Shaping an antibody interface against an oxidoreductase

The target was an oxidoreductase, or possibly one domain of it. The site consisted of beta strands and adjoining loops, where aromatic and aliphatic side chains lay among charged ones.

The target sequence was: MPEIKIAEELSGQHIGREIQFPWKFPRSAVEANVWGELREVHHDAGDEIVVWLASLSEDMGGEKSEFVVRRGTKVTVV

The starting antibody Fv was: VH: EVQLVESGGGLVQPKGSLKLSCAASGFTFSDYFMNWVRQAPGKGLEWVARILPKLSGYATYYADSVKDRFTISRDDSQSMLYLQMNNLKTEDTAMYYCVRTDGKFVHILIINSDSYWGQGTLVTVSA VL: DIQMTQSTSSLSASLGDRVTISCRASQDVVDKLNWYQQKPDGTVKVLIYYASKLSSGVPSRFSGSGSGTDYSLTISNLEQEDIATYFCQQDLGYRATFGGGTKLEIK

Folding the sequences together gives this model.
């Protein structure tokens, strides 16, 4: 069952889980969802959380992509 | 233009089997989630099964009512979606729709997009 | 599974009216909420996706609103062609569910 968390609640227990959150490209206005396997999460004293996601497909080589999200951003753990 | 054409419906006895097909055209089939949705006579819509694109490992998901009896599959080279239905019950009687849901899959991104429905194929399970 | 409730199963209205159809989810669906129109001949199309985004080719008199657990479809300036059953559907995870539908009739 999908679980809704906020970005600051992501932790080491969520590494390897599928997560998704909304994403809007700043220049093109293209709206999307990010959906991938959580590989890293970084917290600090600021109001941004950095997450690294990898493709769910074995064929994509496991390369991770960085996303910067603000505290309070809703994240779905699948 | 996007087209989804279902086939393979018909009359079948309880505990029988039937395989539905959906021919897709007008879009890059391999990039999209594909679904079966059904509607029993006089009832509402019920999602049945979903299969993800290759980029998501072809993962499959089923409604509890059909789990272990139905198998969704796809052939990206022919742009075909399938639903194998085994051990059929009278409550499986419904119009079955092939549905492309939102989201073109590009790596780890799902680009928001419209959904499209086929016209449906009727399955009747009757003794 | 996430339950979707459309509390109104049928609705009668006049041409030109504004009608609102409600949908409630058993948990937050994070705007992953679609509205579908099913015509009397059985054909189905999406009207609204992602809670409020108008699907291509859908008249602007249709609009979606809401967030969290509560969502609405509004039809302005009701026309004869709007006779249909309207379904909400959540798509939060990999398992989708539909509301029970609201049948719209024109007096």
């Amino acid at each position: 069952m999908p679980e809704i968390k906020i970005a600051e609640e992501l932790s080491g227990q969520h590494i390897g889980r599928e997560i998704q959150f909304p994403w809007k490209f700043p220049r093109s206005a293209v709206e999307a969802n990010v959906w991938g396997e959580l590989r890293e999460v970084h917290h600090d004293a600021g109001d941004e959380i950095v997450v690294w996601l990898a493709s769910l497909s074995e064929d994509m080589g496991g390369e991770k992509s960085e996303f910067v999200v603000r505290r309070g951003t809703k994240v779905t753990v699948v | 233009e996007v087209q989804l054409v279902e086939s393979g419906g018909g009359l079948v006895q309880p505990k029988g089997s039937l395989k539905l097909s959906c021919a897709a055209s007008g879009f890059t089939f391999s990039d999209y989630f594909m679904n079966w949705v059904r509607q029993a006579p006089g009832k509402g819509l019920e999602w049945v099964a979903r299969i993800l694109p290759k980029l998501s490992g072809y993962a499959t998901y089923y409604a509890d009512s059909v789990k272990d009896r139905f198998t969704i599959s796809r052939d990206d080279s022919q742009s075909m979606l399938y639903l194998q239905m085994n051990n059929l019950k009278t409550e499986d009687t419904a119009m079955y729709y092939c549905v492309r849901t939102d989201g073109k899959f590009v790596h780890i991104l799902i680009i928001n997009s419209d959904s499209y429905w086929g016209q449906g194929t009727l399955v009747t399970v009757s003794a | 599974d996430i339950q979707m409730t459309q509390s109104t199963s049928s609705l009668s209205a006049s041409l030109g009216d504004r009608v609102t159809i409600s949908c409630r989810a058993s948990q937050d669906v994070v705007d992953k909420l679609n509205w579908y129109q099913q015509k009397p001949d059985g054909t189905v199309k999406v009207l609204i996706y992602y809670a409020s985004k108008l699907s291509s080719g859908v008249p602007s008199r249709f609009s979606g609103s809401g967030s969290g657990t509560d969502y609405s479809l509004t039809i302005s300036n009701l026309e004869q062609e709007d006779i249909a059953t309207y379904f909400c559907q959540q798509d939060l995870g990999y398992r989708a569910t539909f509301g029970g539908g609201t049948k719209l009739e024109i007096k």

All structures and binding effects here came from computation, not measurement. Numbering is sequential along each chain; antibody residues are marked VH or VL, and unmarked residues belong to the target.

At the start, CDR-H3 ran alongside a target strand, with VH Ile108, Ile110 and Asn112 making backbone hydrogen bonds to Trp35, Asn33 and Glu31, respectively. This Fv was the first reference, and only a design that improved on the reference replaced it.

The first design, VL Asp28Pro/Tyr50Phe/Tyr94Lys, gave a predicted loss. It removed the CDR-L1 salt bridge to Lys74 and the CDR-L3 tyrosine that hydrogen-bonded to Glu18 and Trp35. Either could have mattered, but the variant could not be placed reliably.

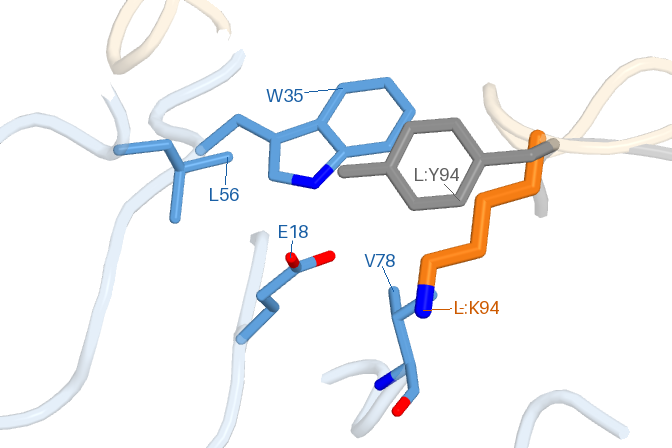
VL Tyr94Lys is overlaid on the reference pose near Glu18 and Trp35, with the old side chain gray, the new one orange and target residues blue. In every panel, a dashed line is a polar contact in that particular model; only those that persist from model to model count as bonds in the text.

VH Phe33Leu/Ile110Leu with VL Asp28Lys/Leu92Met was predicted to be deleterious. Both original VH residues had rested against Trp35, and VL Leu92 against Pro2, Ile4 and Thr76. No dependable pose emerged, although a lysine facing Lys74 would plausibly be repelled.

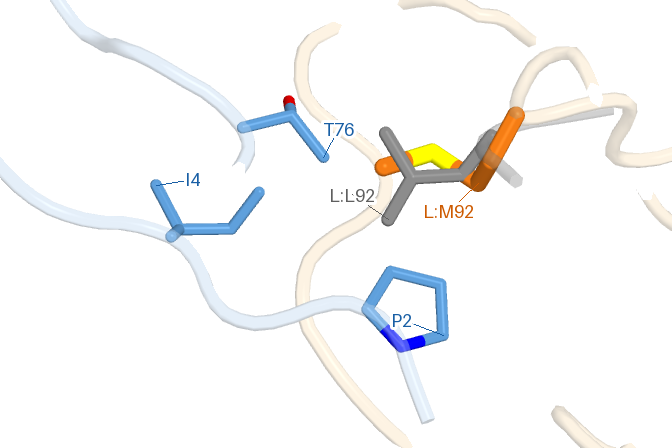
VL Leu92Met is overlaid on the reference pose beside Pro2, Ile4 and Thr76.

VH Leu109Gln/Ile110Arg with VL Leu92Val/Tyr94His was predicted to be neutral. VH Arg110 kept the backbone bond to Asn33, and VL His94 still bonded to Glu18. Packing thinned at several positions, so the contacts did not fully explain this tolerance.

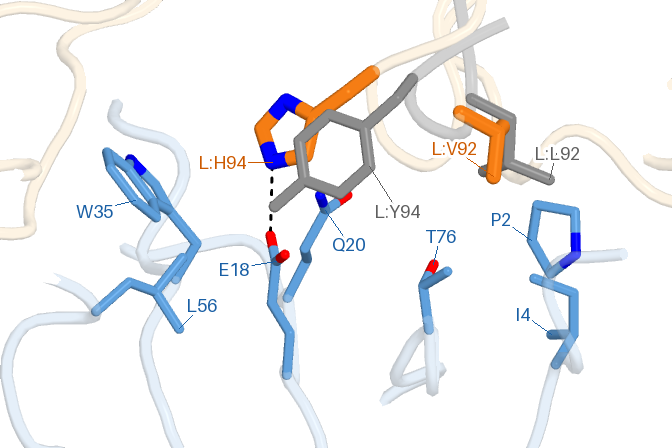
VL Leu92Val/Tyr94His is shown with Pro2, Ile4, Glu18 and Trp35.

With VH Asn112Phe and VL Tyr94Leu, the modelled interface was about as good as before. Both positions gave up their hydrogen bonds but retained hydrophobic contact, the phenylalanine with Glu31 and Ala32, the leucine with Trp35 and Val78, which may have compensated.

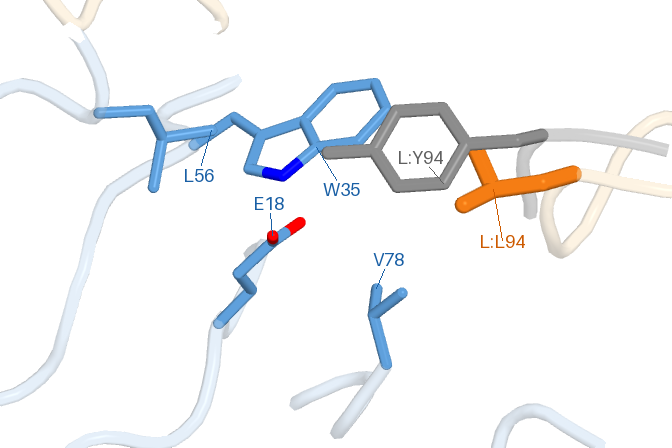
VL Tyr94Leu appears beside Glu18, Trp35 and Val78.

VH Ser56Arg/His107Phe brought a predicted gain. Both old residues had only grazed the target. The CDR-H2 arginine now formed a salt bridge with Glu18 and leaned on Leu56, while the CDR-H3 phenylalanine met the hydrophobic Met60. Either could have helped, and both entered the reference.

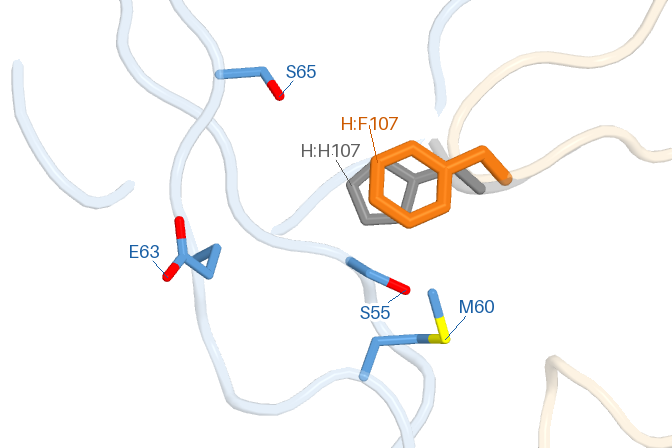
VH His107Phe is shown near the target's Ser55, Met60, Glu63 and Ser65.

With VH Leu109Val alone, the modelled interface improved. Valine kept contact with Phe25 and lost Val34, while VH Ile111 gained Phe25 and Val30, and VH Arg56 reached Trp35. A smaller, beta-branched residue suits a strand and may have let its neighbours settle closer. The substitution was carried forward.

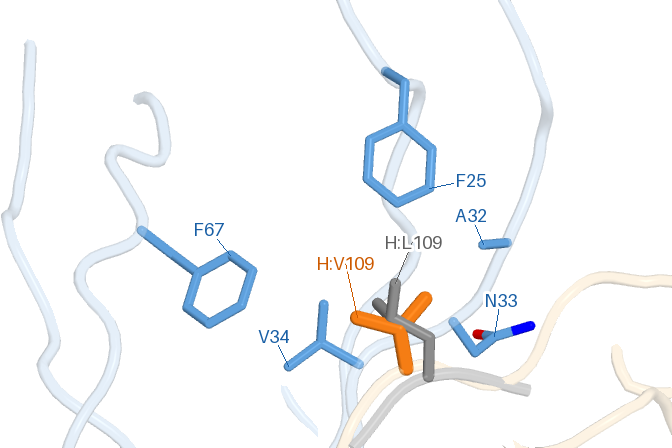
VH Leu109Val is shown among Phe25, Val34 and Phe67.

VH Ile110Pro/Asn112Ser with VL Gly93Tyr/Tyr94Met produced little predicted change. Proline lacks an amide hydrogen, and the two VH positions lost their backbone bonds to Asn33 and Glu31 as the pose shifted. VL Tyr93 perhaps offset this by bonding to Glu18 and covering Pro2, Trp35 and Val78.

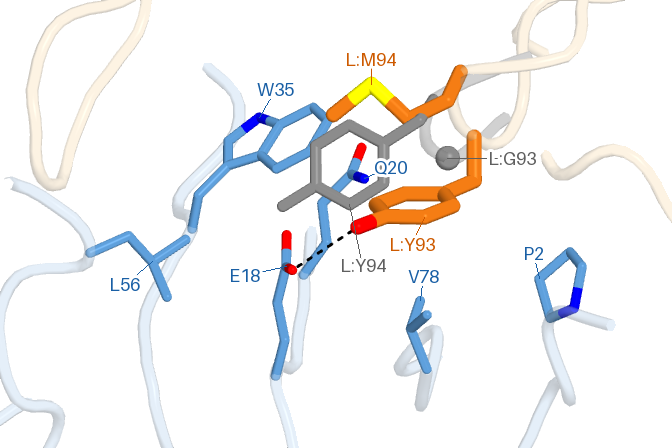
VL Gly93Tyr/Tyr94Met appears with Pro2, Glu18, Trp35 and Val78.

VH Leu55Ser/Lys104Ser/Val109Gly/Asn112Lys was predicted to be beneficial. The pose moved, and the CDR-H3 pairing slipped by one residue: VH Phe107, Gly109 and Ile111 now made the backbone bonds to Trp35, Asn33 and Glu31. VH Ser104 and Asp102 came against Trp35, whereas VH Ser55 and Lys112 made little contact. Glycine's flexibility may have allowed the new register, but no substitution was isolated. All four passed into the reference.

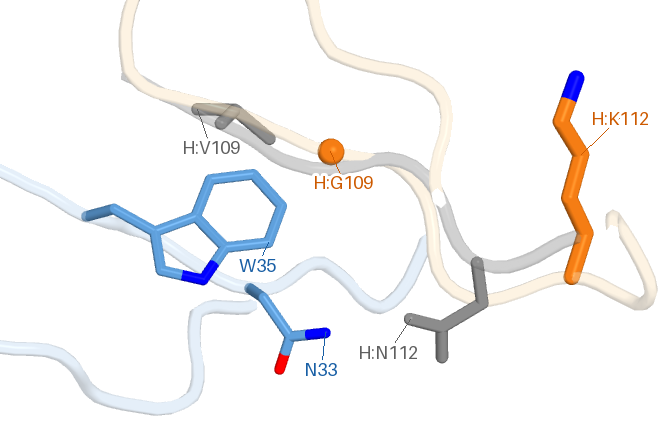
VH Val109Gly/Asn112Lys is shown near Asn33 and Trp35, with the old binder overlaid on the new pose.

VH Ser55Phe/Ser104Asn/Gly109Ala/Ile111Pro caused a large predicted loss. VH Pro111 could not donate a backbone hydrogen bond, and the link to Glu31 vanished, leaving only contact with Ala32. Trp35 also lost its packing with VH positions 33, 102 and 104, though it gained VH Ala109. Broken strand pairing was a likely contributor.

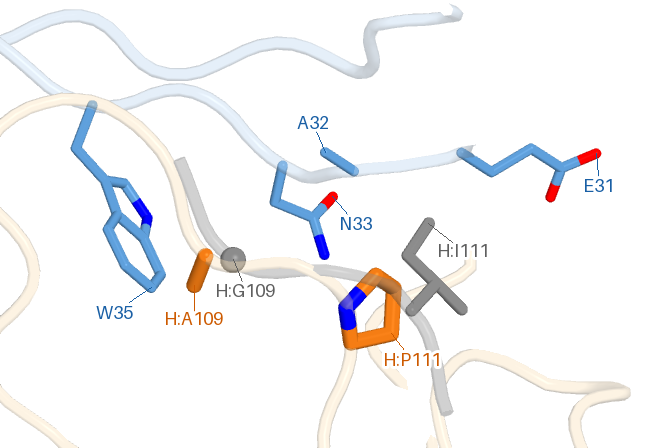
VH Gly109Ala/Ile111Pro lies alongside Glu31, Ala32, Asn33 and Trp35.

With VH Arg56Phe/Ile108Tyr/Ile111Asp and VL Gly93Leu, the modelled interface deteriorated sharply. No reliable pose was found. The arginine that paired with Glu18 was gone, and an aspartate replaced the isoleucine lying against Glu31, possibly setting like charges together.

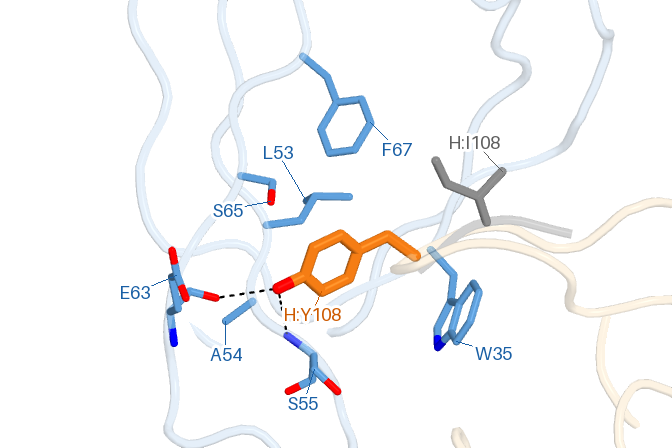
VH Ile108Tyr is shown with Trp35, Leu53 and Phe67.

VH Gly109Val by itself gave a predicted loss. Valine preserved the Asn33 backbone bond and added contact with Trp35, but VH Asp102 left Trp35 and VH Ile110 left Phe25. In this setting, the extra bulk seemed to disturb its neighbours.

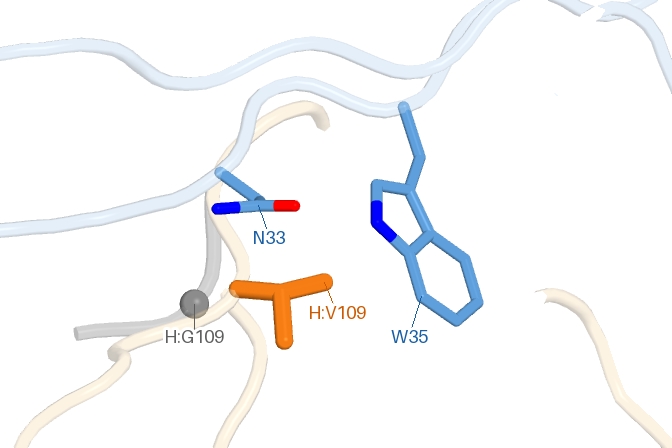
VH Gly109Val sits beside Asn33 and Trp35.

VH Gly57Ser, in CDR-H2, was predicted to be deleterious. Serine made a hydrogen bond to Glu58 where glycine had no stable contact, yet VH Phe33 and Asp102 lost Trp35, and VH Ile110 lost Phe25. The added bond apparently did not repay the lost packing.

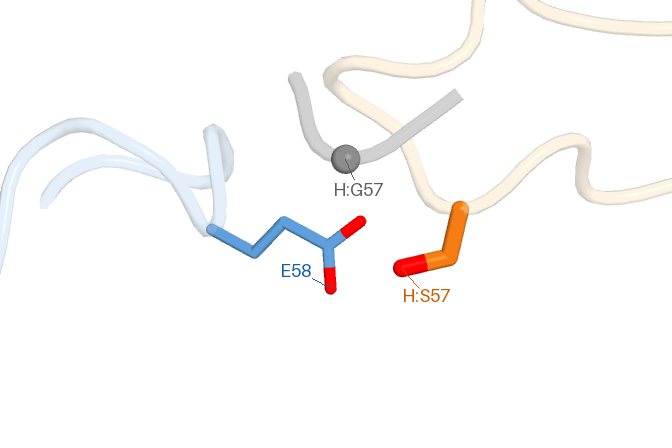
VH Gly57Ser is shown with Glu58.

VH Ile111Thr with VL Gln27Phe/Asp28Leu/Tyr94Met led to a large predicted loss. The old VL side chains had made polar links to the Pro2 backbone, Lys74 and Glu18, which hydrophobic replacements could not reproduce. Threonine also offered less surface to Glu31, Ala32 and Asn33. Without a trustworthy pose, these explanations remained tentative.

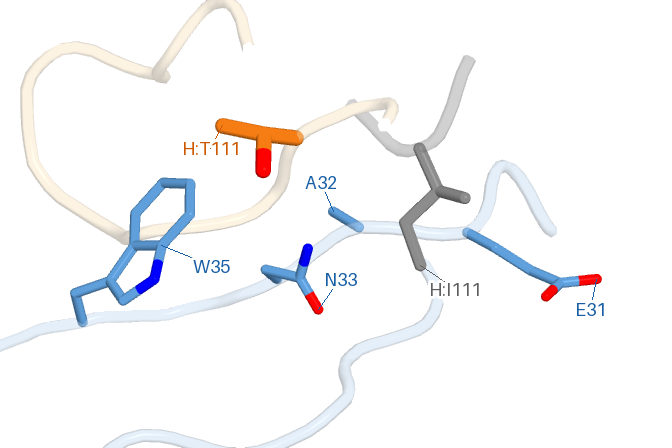
VH Ile111Thr is overlaid on the reference pose near Glu31, Ala32 and Asn33.

VH Asp102Glu with VL Leu92Tyr was predicted to be strongly deleterious. The aspartate had touched Trp35, and the leucine had fitted against Pro2, Ile4 and Thr76. Both replacements were larger, suggesting crowding, but the complex was too uncertain to show it.

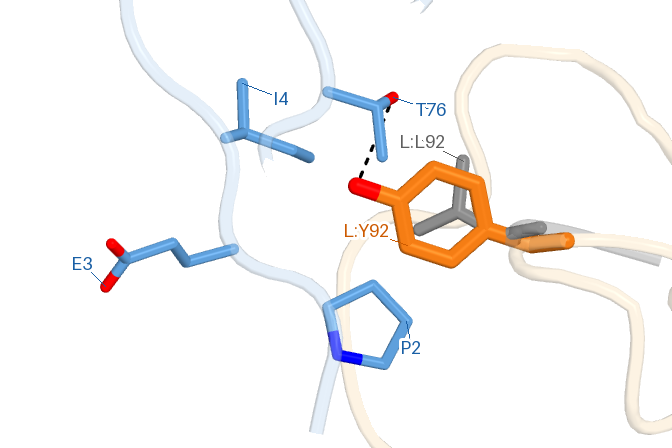
VL Leu92Tyr appears with Pro2, Ile4 and Thr76.

VH Ile108Phe/Gly109Val with VL Tyr94His yielded a predicted gain. Where VH Ile108 had contacted Phe25 and Phe67, phenylalanine also reached Trp23, Ala32 and Val34. VH Val109 kept the Asn33 bond and touched Trp35, and VL His94 bonded to Glu18, although VH Arg56 lost its salt bridge. Since the valine alone had been unfavorable, fuller packing of the aromatic cluster was a plausible explanation, though it was never tested separately. All three substitutions were kept.

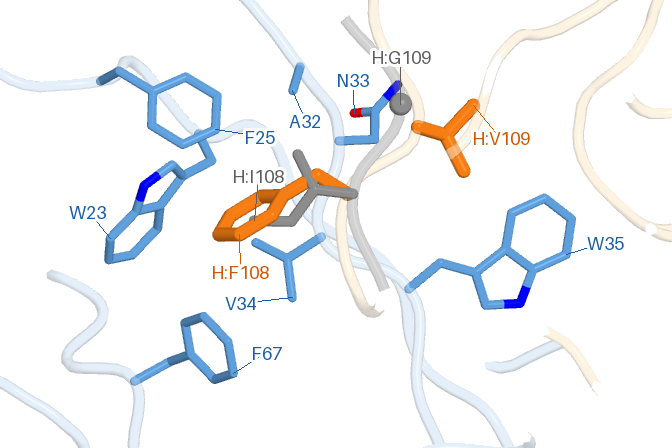
VH Ile108Phe/Gly109Val is shown among Trp23, Phe25, Val34, Trp35 and Phe67.

That design was the best overall, with a confidently modelled interface and a large predicted gain over the start.

Its sequence was: VH: EVQLVESGGGLVQPKGSLKLSCAASGFTFSDYFMNWVRQAPGKGLEWVARILPKSRGYATYYADSVKDRFTISRDDSQSMLYLQMNNLKTEDTAMYYCVRTDGSFVFFVIIKSDSYWGQGTLVTVSA VL: DIQMTQSTSSLSASLGDRVTISCRASQDVVDKLNWYQQKPDGTVKVLIYYASKLSSGVPSRFSGSGSGTDYSLTISNLEQEDIATYFCQQDLGHRATFGGGTKLEIK

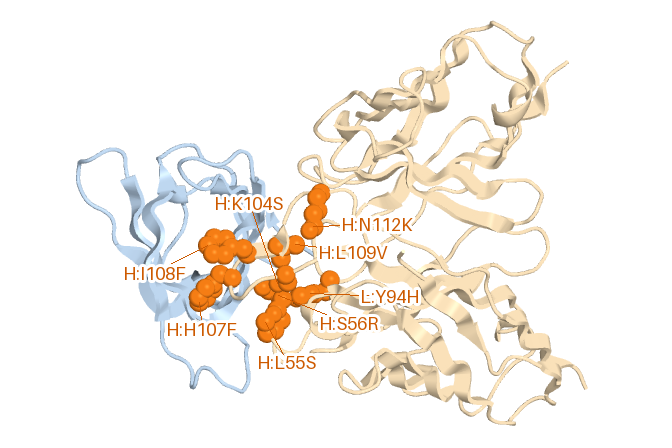
The final complex is shown with the target pale blue, the binder pale orange and side chains that differ from the start as orange spheres.

Taken together, the predictions favored a CDR-H3 that paired its backbone with Trp35, Asn33 and Glu31 through VH positions 107, 109 and 111. The preferred combination had phenylalanines at VH 107 and 108 for the hydrophobic surface around Phe67, isoleucine at VH 111, and glycine or valine at VH 109, depending on the accompanying residues. Around that strand, it kept VH Phe33 and Arg56 against Trp35, an acid at VL 28 for Lys74, leucine at VL 92, and a hydrogen-bonding ring at VL 94 for Glu18.

The predictions disfavored trading packing on Trp35 and Phe25 for a peripheral hydrogen bond. Less certainly, because these substitutions came in groups, they also argued against proline or small polar residues at VH 111, removal of the VL 28 charge, and enlarging VL 92 and VH 102 together.